Mutating a helical minibinder against a Rhodobacterales SH3 domain-containing protein

The binder covered a mostly nonpolar surface on an SH3 domain-containing protein from Rhodobacterales: a proline-rich stretch, a nearby strand and a turn flanked by charged side chains. All structures and outcomes here were computed, not measured, with each verdict on binding drawn from scoring a predicted interface.

Target: MQYEVTENWTATAADPIKVRAGDPVELDGRSDERDGHRWLWARSRTGGEGWVPEALPMPAPEGYVATVDYTARELSCKAGEVVRAVSEGHGWAWCENADGASGWVPLDHLRMQRAGYRAH

Starting binder, 93 residues: MRRRRRRRRRRRIAEELLEIAEDLLEIAEEYELSEEELRSIISIFGSIYQIIKRILGEEDLEDPEEYYYAIVRELLRLIREEKEEEERRRRRR

Structure prediction before any mutation:
């Protein structure tokens, strides 16, 4: 799906969480709910932090571990830019830009392109 | 009475799901699985855990059973060992 960025987005985290299934995660008890989905604040062993889906952590003997590969990395982008969304959910889209970079972008900063749209 | 019988049935179903999880661990131990394959098995365990949570409700899942922890501990050990073996191979070459 092609989108035009309608408003600048700057990635909000300097060190977003990135984990593989089985990696330890620390939960501090923060949660948030958006669009019917619950998110938990998690920190990886290397210090990256971010919101993860509620189902991502599972209990393990020394705390929690991730059950899927996941990153909270965001993609910075400028209004007028065209990006390709690979997947969408929970108010965000996982986008790839022309340079091959990828990351989450809020859907409310994106407009779906249609036949006849004029790109900036 | 019906509520008590339903609760016992749901606990039996959850126990059977944990037996499936143990069988997966035995397969992981018997075969020389790659790190990628072992991490996929972790994801399967995560799914089983979520199903058990849904079946039993959240009231009984704050303290996972000792059996569950034993299985998870062994799977994490296998991942660690495979990662260490790969590092040894890289160092020799």
């Amino acid at each position: 799906m092609q989108y035009e960025v309608t408003e600048n987005w700057t990635a909000t985290a300097a060190d977003p969480i990135k984990v593989r299934a089985g990696d330890p995660v620390e939960l501090d008890g923060r949660s948030d709910e958006r669009d019917g989905h619950r998110w938990l604040w998690a920190r990886s062993r290397t210090g990256g932090e971010g919101w993860v889906p509620e189902a991502l952590p599972m209990p393990a003997p020394e705390g929690y571990v991730a059950t899927v590969d996941y990153t909270a990395r965001e993609l910075s982008c400028k209004a007028g830019e065209v990006v390709r969304a690979v997947s969408e959910g929970h108010g965000w889209a996982w986008c790839e830009n022309a340079d091959g970079a990828s990351g989450w972008v809020p859907l409310d900063h994106l407009r779906m392109q249609r036949a006849g749209y004029r790109a900036h | 009475m019906r509520r008590r019988r339903r609760r016992r049935r749901r606990r039996r179903i959850a126990e059977e799901l944990l037996e499936i999880a143990e069988d997966l661990l035995e397969i992981a131990e018997e075969y020389e699985l790659s790190e990628e394959e072992l991490r996929s098995i972790i994801s399967i365990f995560g799914s089983i855990y979520q199903i058990i949570k849904r079946i039993l409700g959240e009231e009984d899942l704050e303290d996972p059973e000792e059996y569950y922890y034993a299985i998870v501990r062994e799977l994490l050990r296998l991942i660690r060992e495979e990662k260490e073996e790969e590092e040894r191979r890289r160092r020799r070459r």

The binder's second helix ran from the target's R20–D23 turn past T67 to M58 and A55. Its third helix lay mainly over target P59, A60 and P61. Each variant was made from the best design so far and compared with it.

The first variant combined F45V and L76M. Binder F45 had rested on target M58, and L76 on target G22 and V65. It scored far below the start, with no reliable docking. Valine may have left a gap beside M58, though either mutation could have been responsible.

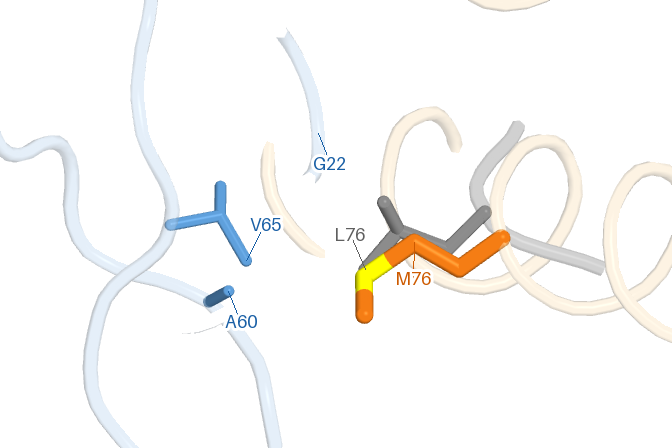
L76M near target G22, A60 and V65, with the old side chain gray, the new one orange and target residues blue. Here and below, any dashes link polar atoms that lie close in one sampled model; the text goes by what most predictions agree on, which may be fewer bonds.

Next came R39S, F45Y and R73F. R39 had lain along target R20 and A21, hydrogen-bonding to the A21 backbone and forming a salt bridge with D23. F45 had touched target M58, and R73 target P61. The mutations were predicted to impair binding severely, and the pose became uncertain. Serine is too short and uncharged to replace that arginine, which probably contributed.

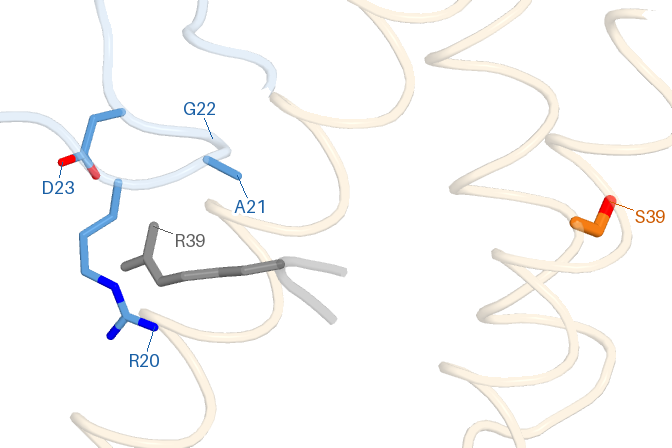
R39S, overlaid on the earlier pose, near target R20, A21 and D23.

Y69H and R73Q altered the tyrosine covering target P59, A60 and P61 and the arginine beside P61. The modelled interface deteriorated. Q73 still met P61, but H69 reached only P59, and binder Y68 lost its hydrogen bond to the P59 backbone. Thinner coverage of the prolines was a plausible cause.

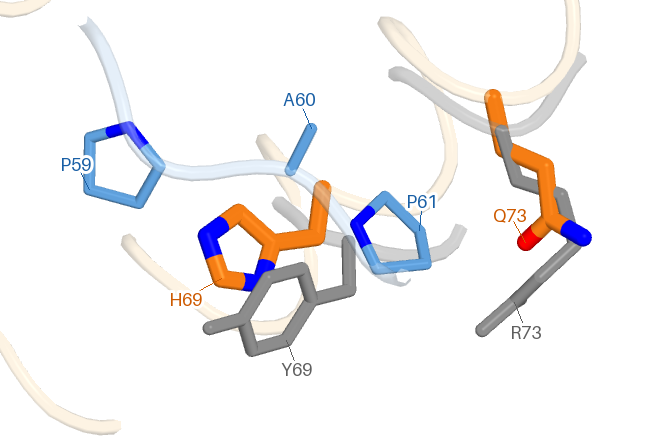
Y69H and R73Q beside target P59, A60 and P61.

In I42K, P64A and L76F, I42 had sat against target A21, G22 and M58, P64 had no stable contact, and L76 had met target G22 and V65. The result scored far lower and could not be placed with confidence. Burying a charge at 42 would likely be costly.

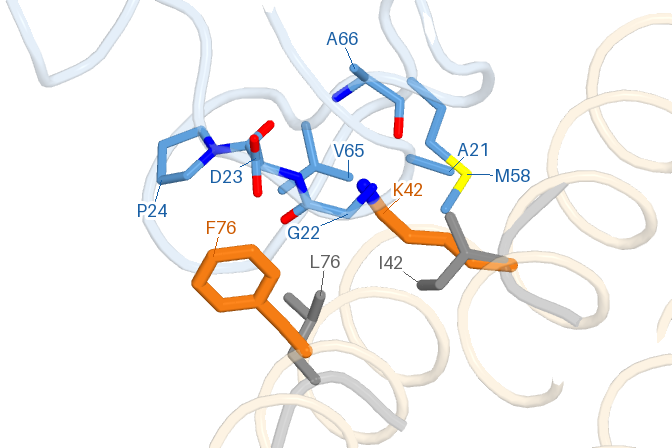
I42K and L76F, overlaid on the earlier pose, near target A21, G22, M58 and V65.

E36L, F45Y and Y69D changed a salt bridge to target R20, a contact with M58 and the cover over P59–P61, respectively. The modelled interaction got much weaker. Y45 still reached M58, but L36 made no lasting contact and D69 only grazed P61. A short acid seems poorly suited to nonpolar proline rings.

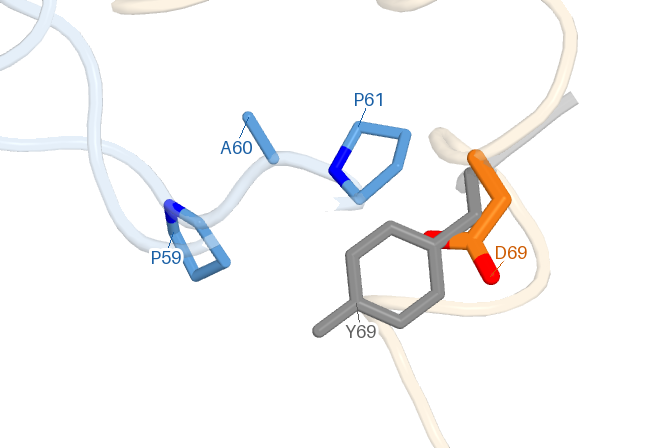
Y69D beside target P59, A60 and P61.

R73H and L76F replaced the residues against target P61 and against G22 and V65. This pair was computed to be strongly unfavorable. Both kept their partners, and F76 added A60, but binder Y68's bond to target P59 disappeared. The contacts hardly explained so large a drop.

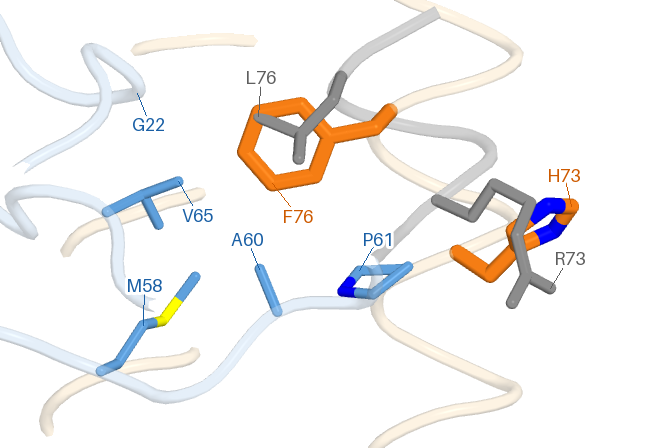
L76F and R73H near target G22, A60, P61 and V65.

Another variant carried I42Y, S43P and R73K. I42 had met target A21, G22 and M58, S43 had hydrogen-bonded to the T67 backbone, and R73 had touched P61. It scored well below the start. Y42 and K73 kept those partners, while P43 touched target V68 instead. Proline cannot donate the hydrogen bond and may have distorted the helix.

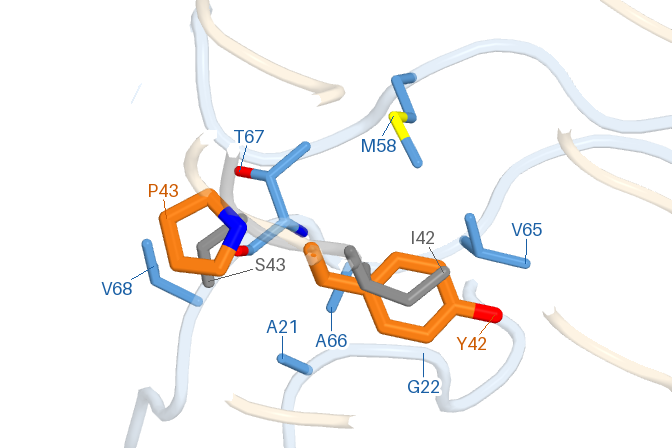
I42Y and S43P near target A21, G22, M58, T67 and V68.

R39K and G46K changed the arginine bound to target A21 and D23 and a glycine that skimmed M58 and T67. Predicted binding suffered badly, and no dependable complex emerged. Lysine keeps the charge but lacks arginine's spread of hydrogen-bond donors, and position 46 may have had little room for a side chain.

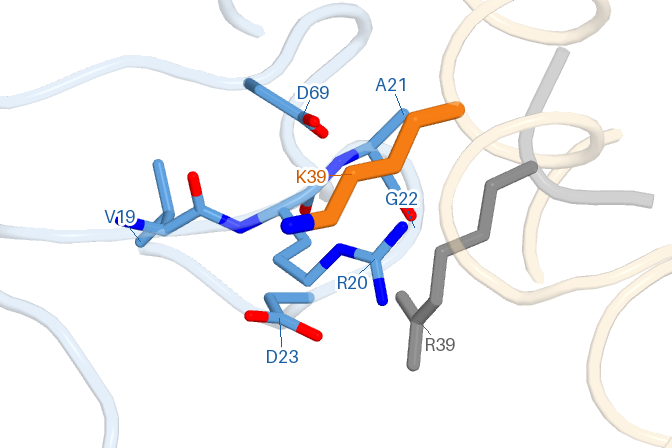
R39K, overlaid on the earlier pose, near target R20, A21 and D23.

R39F and I42F put rings in place of two residues that shared the target's turn around A21. The modelled interface deteriorated sharply, leaving the placement unclear. Phenylalanine cannot form a salt bridge with D23, and the rings may have crowded the turn.

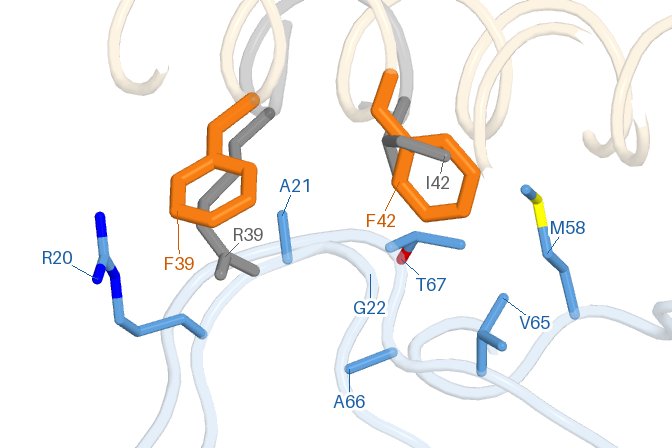
I42F and R39F near target R20, A21, G22 and M58.

S40A and K53V changed second-helix residues that had no persistent target contact. The variant scored far below the start and lacked a trustworthy pose. Direct contacts offered no explanation.

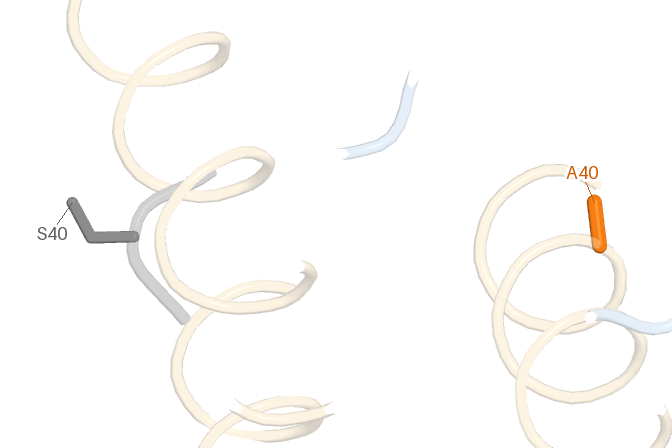
S40A, overlaid on the earlier pose, with no target residue close enough to draw.

E35S, Y69W and L76H involved a glutamate that brushed target R20, the tyrosine over P59–P61 and the leucine against G22 and V65. Together they were computed to be highly unfavorable, with no convincing binding mode. Polar histidine may have suited the leucine's site poorly, but its share was unknown.

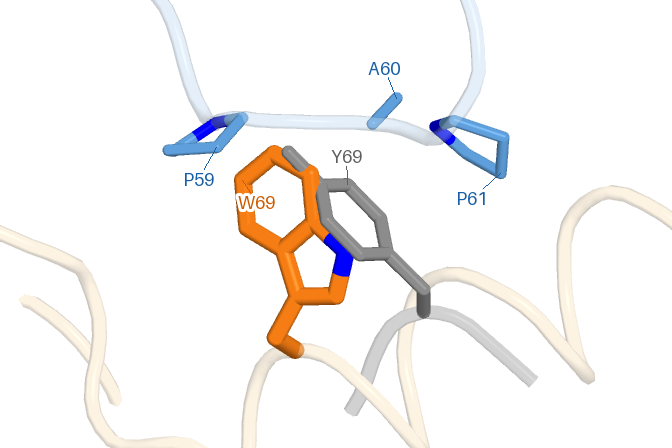
Y69W beside target P59, A60 and P61.

I42L and E74D changed the isoleucine against target A21, G22 and M58 and a glutamate with no regular contact. The modelled interface improved, and both were carried forward. L42 kept A21 and G22, while D74 stayed clear of the target. Target M58 gained binder Y68 as its contacts with positions 42 and 45 faded. That rearrangement may have helped, though neither mutation could be credited alone.

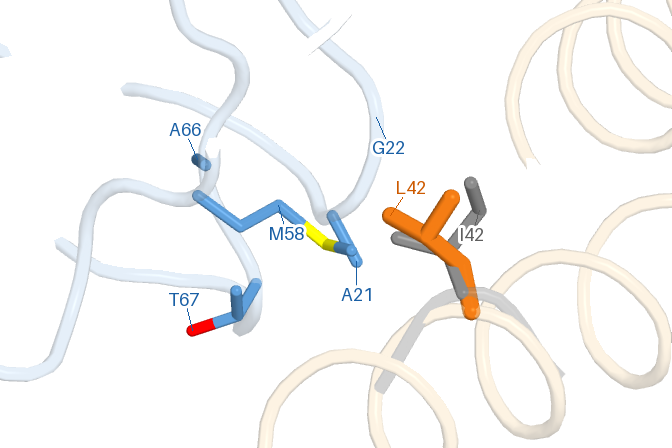
I42L near target A21, G22 and M58.

L42Y and S43P then replaced the leucine on target A21 and G22 and the serine bonded to T67. The variant scored far below the best design so far. Y42 spread to target M58, V65 and T67, and P43 touched T67 and V68, but the serine's hydrogen bond was gone. The added contacts apparently could not offset the disturbance.

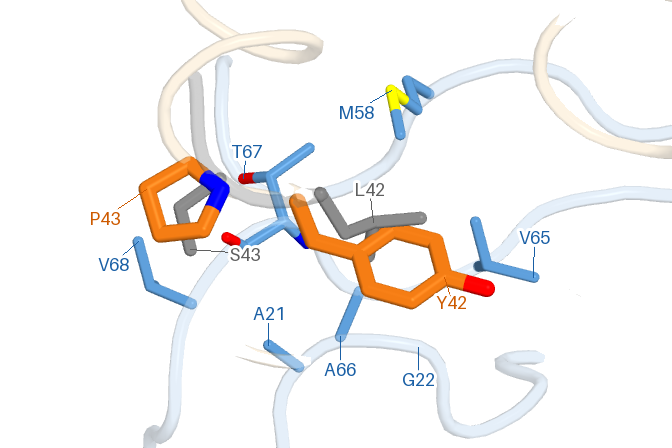
L42Y and S43P near target A21, G22, M58, V65, T67 and V68.

S43H, F45W and L76Y enlarged the residues bonded to target T67, grazing M58, and resting on G22 and V65, respectively. They were predicted to impair binding greatly, and the docking was unresolved. The extra bulk may have held the helices off the surface.

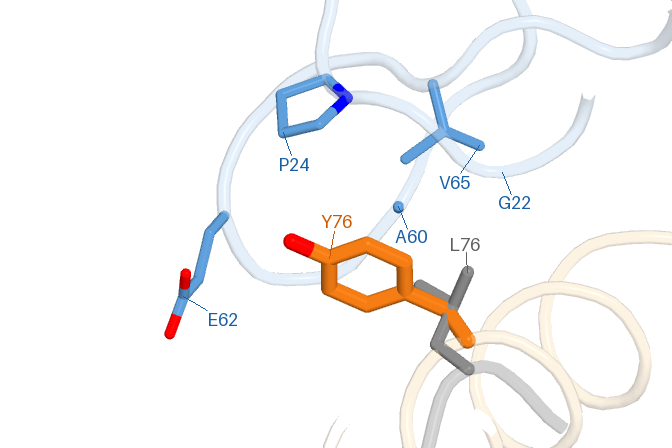
L76Y near target G22, A60 and V65.

In E36L, L42F and P64A, E36 had paired with target R20, L42 had met A21 and G22, and P64 had by now come to touch P59. The modelled interaction got weaker. L36 and A64 made no sustained contact. F42 added target M58 and V65, but the hydrogen bonds from binder S43 and Y68 vanished, suggesting that the ring had shifted the fit.

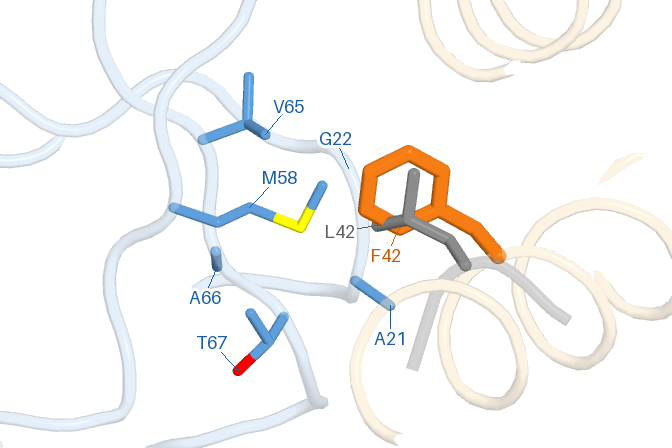
L42F near target A21, G22, M58 and V65.

R39W and Y49M replaced the arginine at the target's R20–D23 turn and a tyrosine lying on M58 and P59. The variant scored much lower, without a credible pose. Losing arginine's polar bonds was again a likely factor.

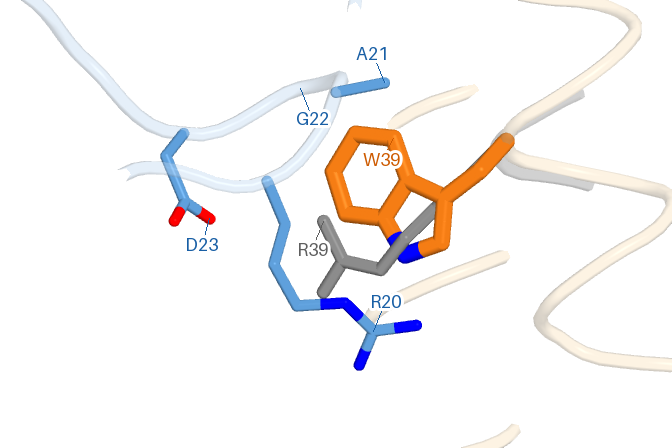
R39W, overlaid on the earlier pose, near target R20, A21 and D23.

L42I, Y68L and Y69K came next. L42 had touched target A21 and G22, Y68 had lain on M58 and P59 while bonding to the P59 backbone, and Y69 had covered P59–P61. The set was predicted to improve binding and was kept. I42 held the same partners, L68 met only M58, and binder F45 returned to M58. K69 spanned P59–P61, presumably using its long aliphatic stem. Y68's hydrogen bond was therefore dispensable in this combination.

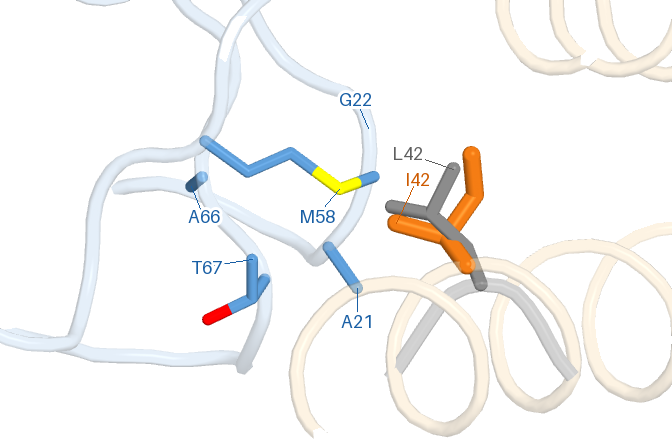
L42I near target A21, G22 and M58.

I42V, S43T and Q50N made conservative changes at residues contacting target A21 and G22, T67, and A55, respectively. The modelled interaction was essentially unchanged, and they were not kept. V42 and T43 preserved the old contacts. N50 added a hydrogen bond to the A55 backbone, while binder K69 lost target P61, so small effects may have cancelled.

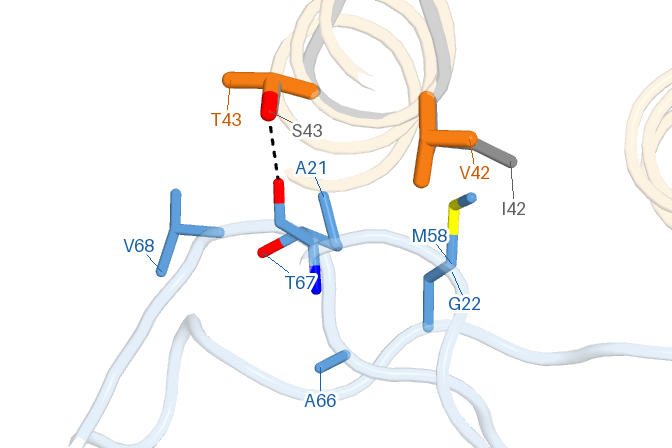
I42V and S43T near target A21, G22, T67 and V68.

The best design overall came from the L42I, Y68L and Y69K variant. With isoleucine restored at 42, it differed from the start by Y68L, Y69K and E74D. It scored far above the start, and its interface was predicted with confidence.

Final binder: MRRRRRRRRRRRIAEELLEIAEDLLEIAEEYELSEEELRSIISIFGSIYQIIKRILGEEDLEDPEEYLKAIVRDLLRLIREEKEEEERRRRRR

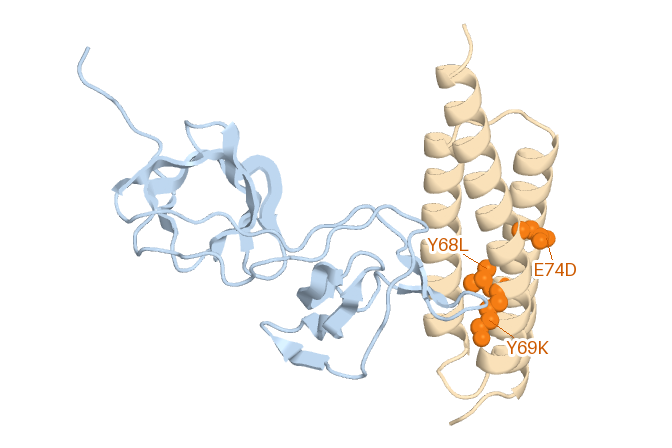
The final complex, with the target pale blue, the binder pale orange and side chains that differ from the start as orange spheres.

Because mutations always came in groups, the preferences at single positions were inferences. At the target's turn, the predictions favored arginine at binder 39 to bond with A21 and D23, an acid at 35 or 36 near R20, and isoleucine, leucine or valine at 42. Position 43 suited serine or threonine, whose hydroxyl could reach the T67 backbone. Target M58 was best covered by binder F45, Y49, L68 and V72, the prolines by long side chains such as K69 and R73, and G22 by L76. The predictions argued against replacing binder R39, F45 or L76, and against rings or lysine at 42, proline at 43 and short polar residues at 69. A close fit appeared to matter more than extra contacts from bulkier side chains.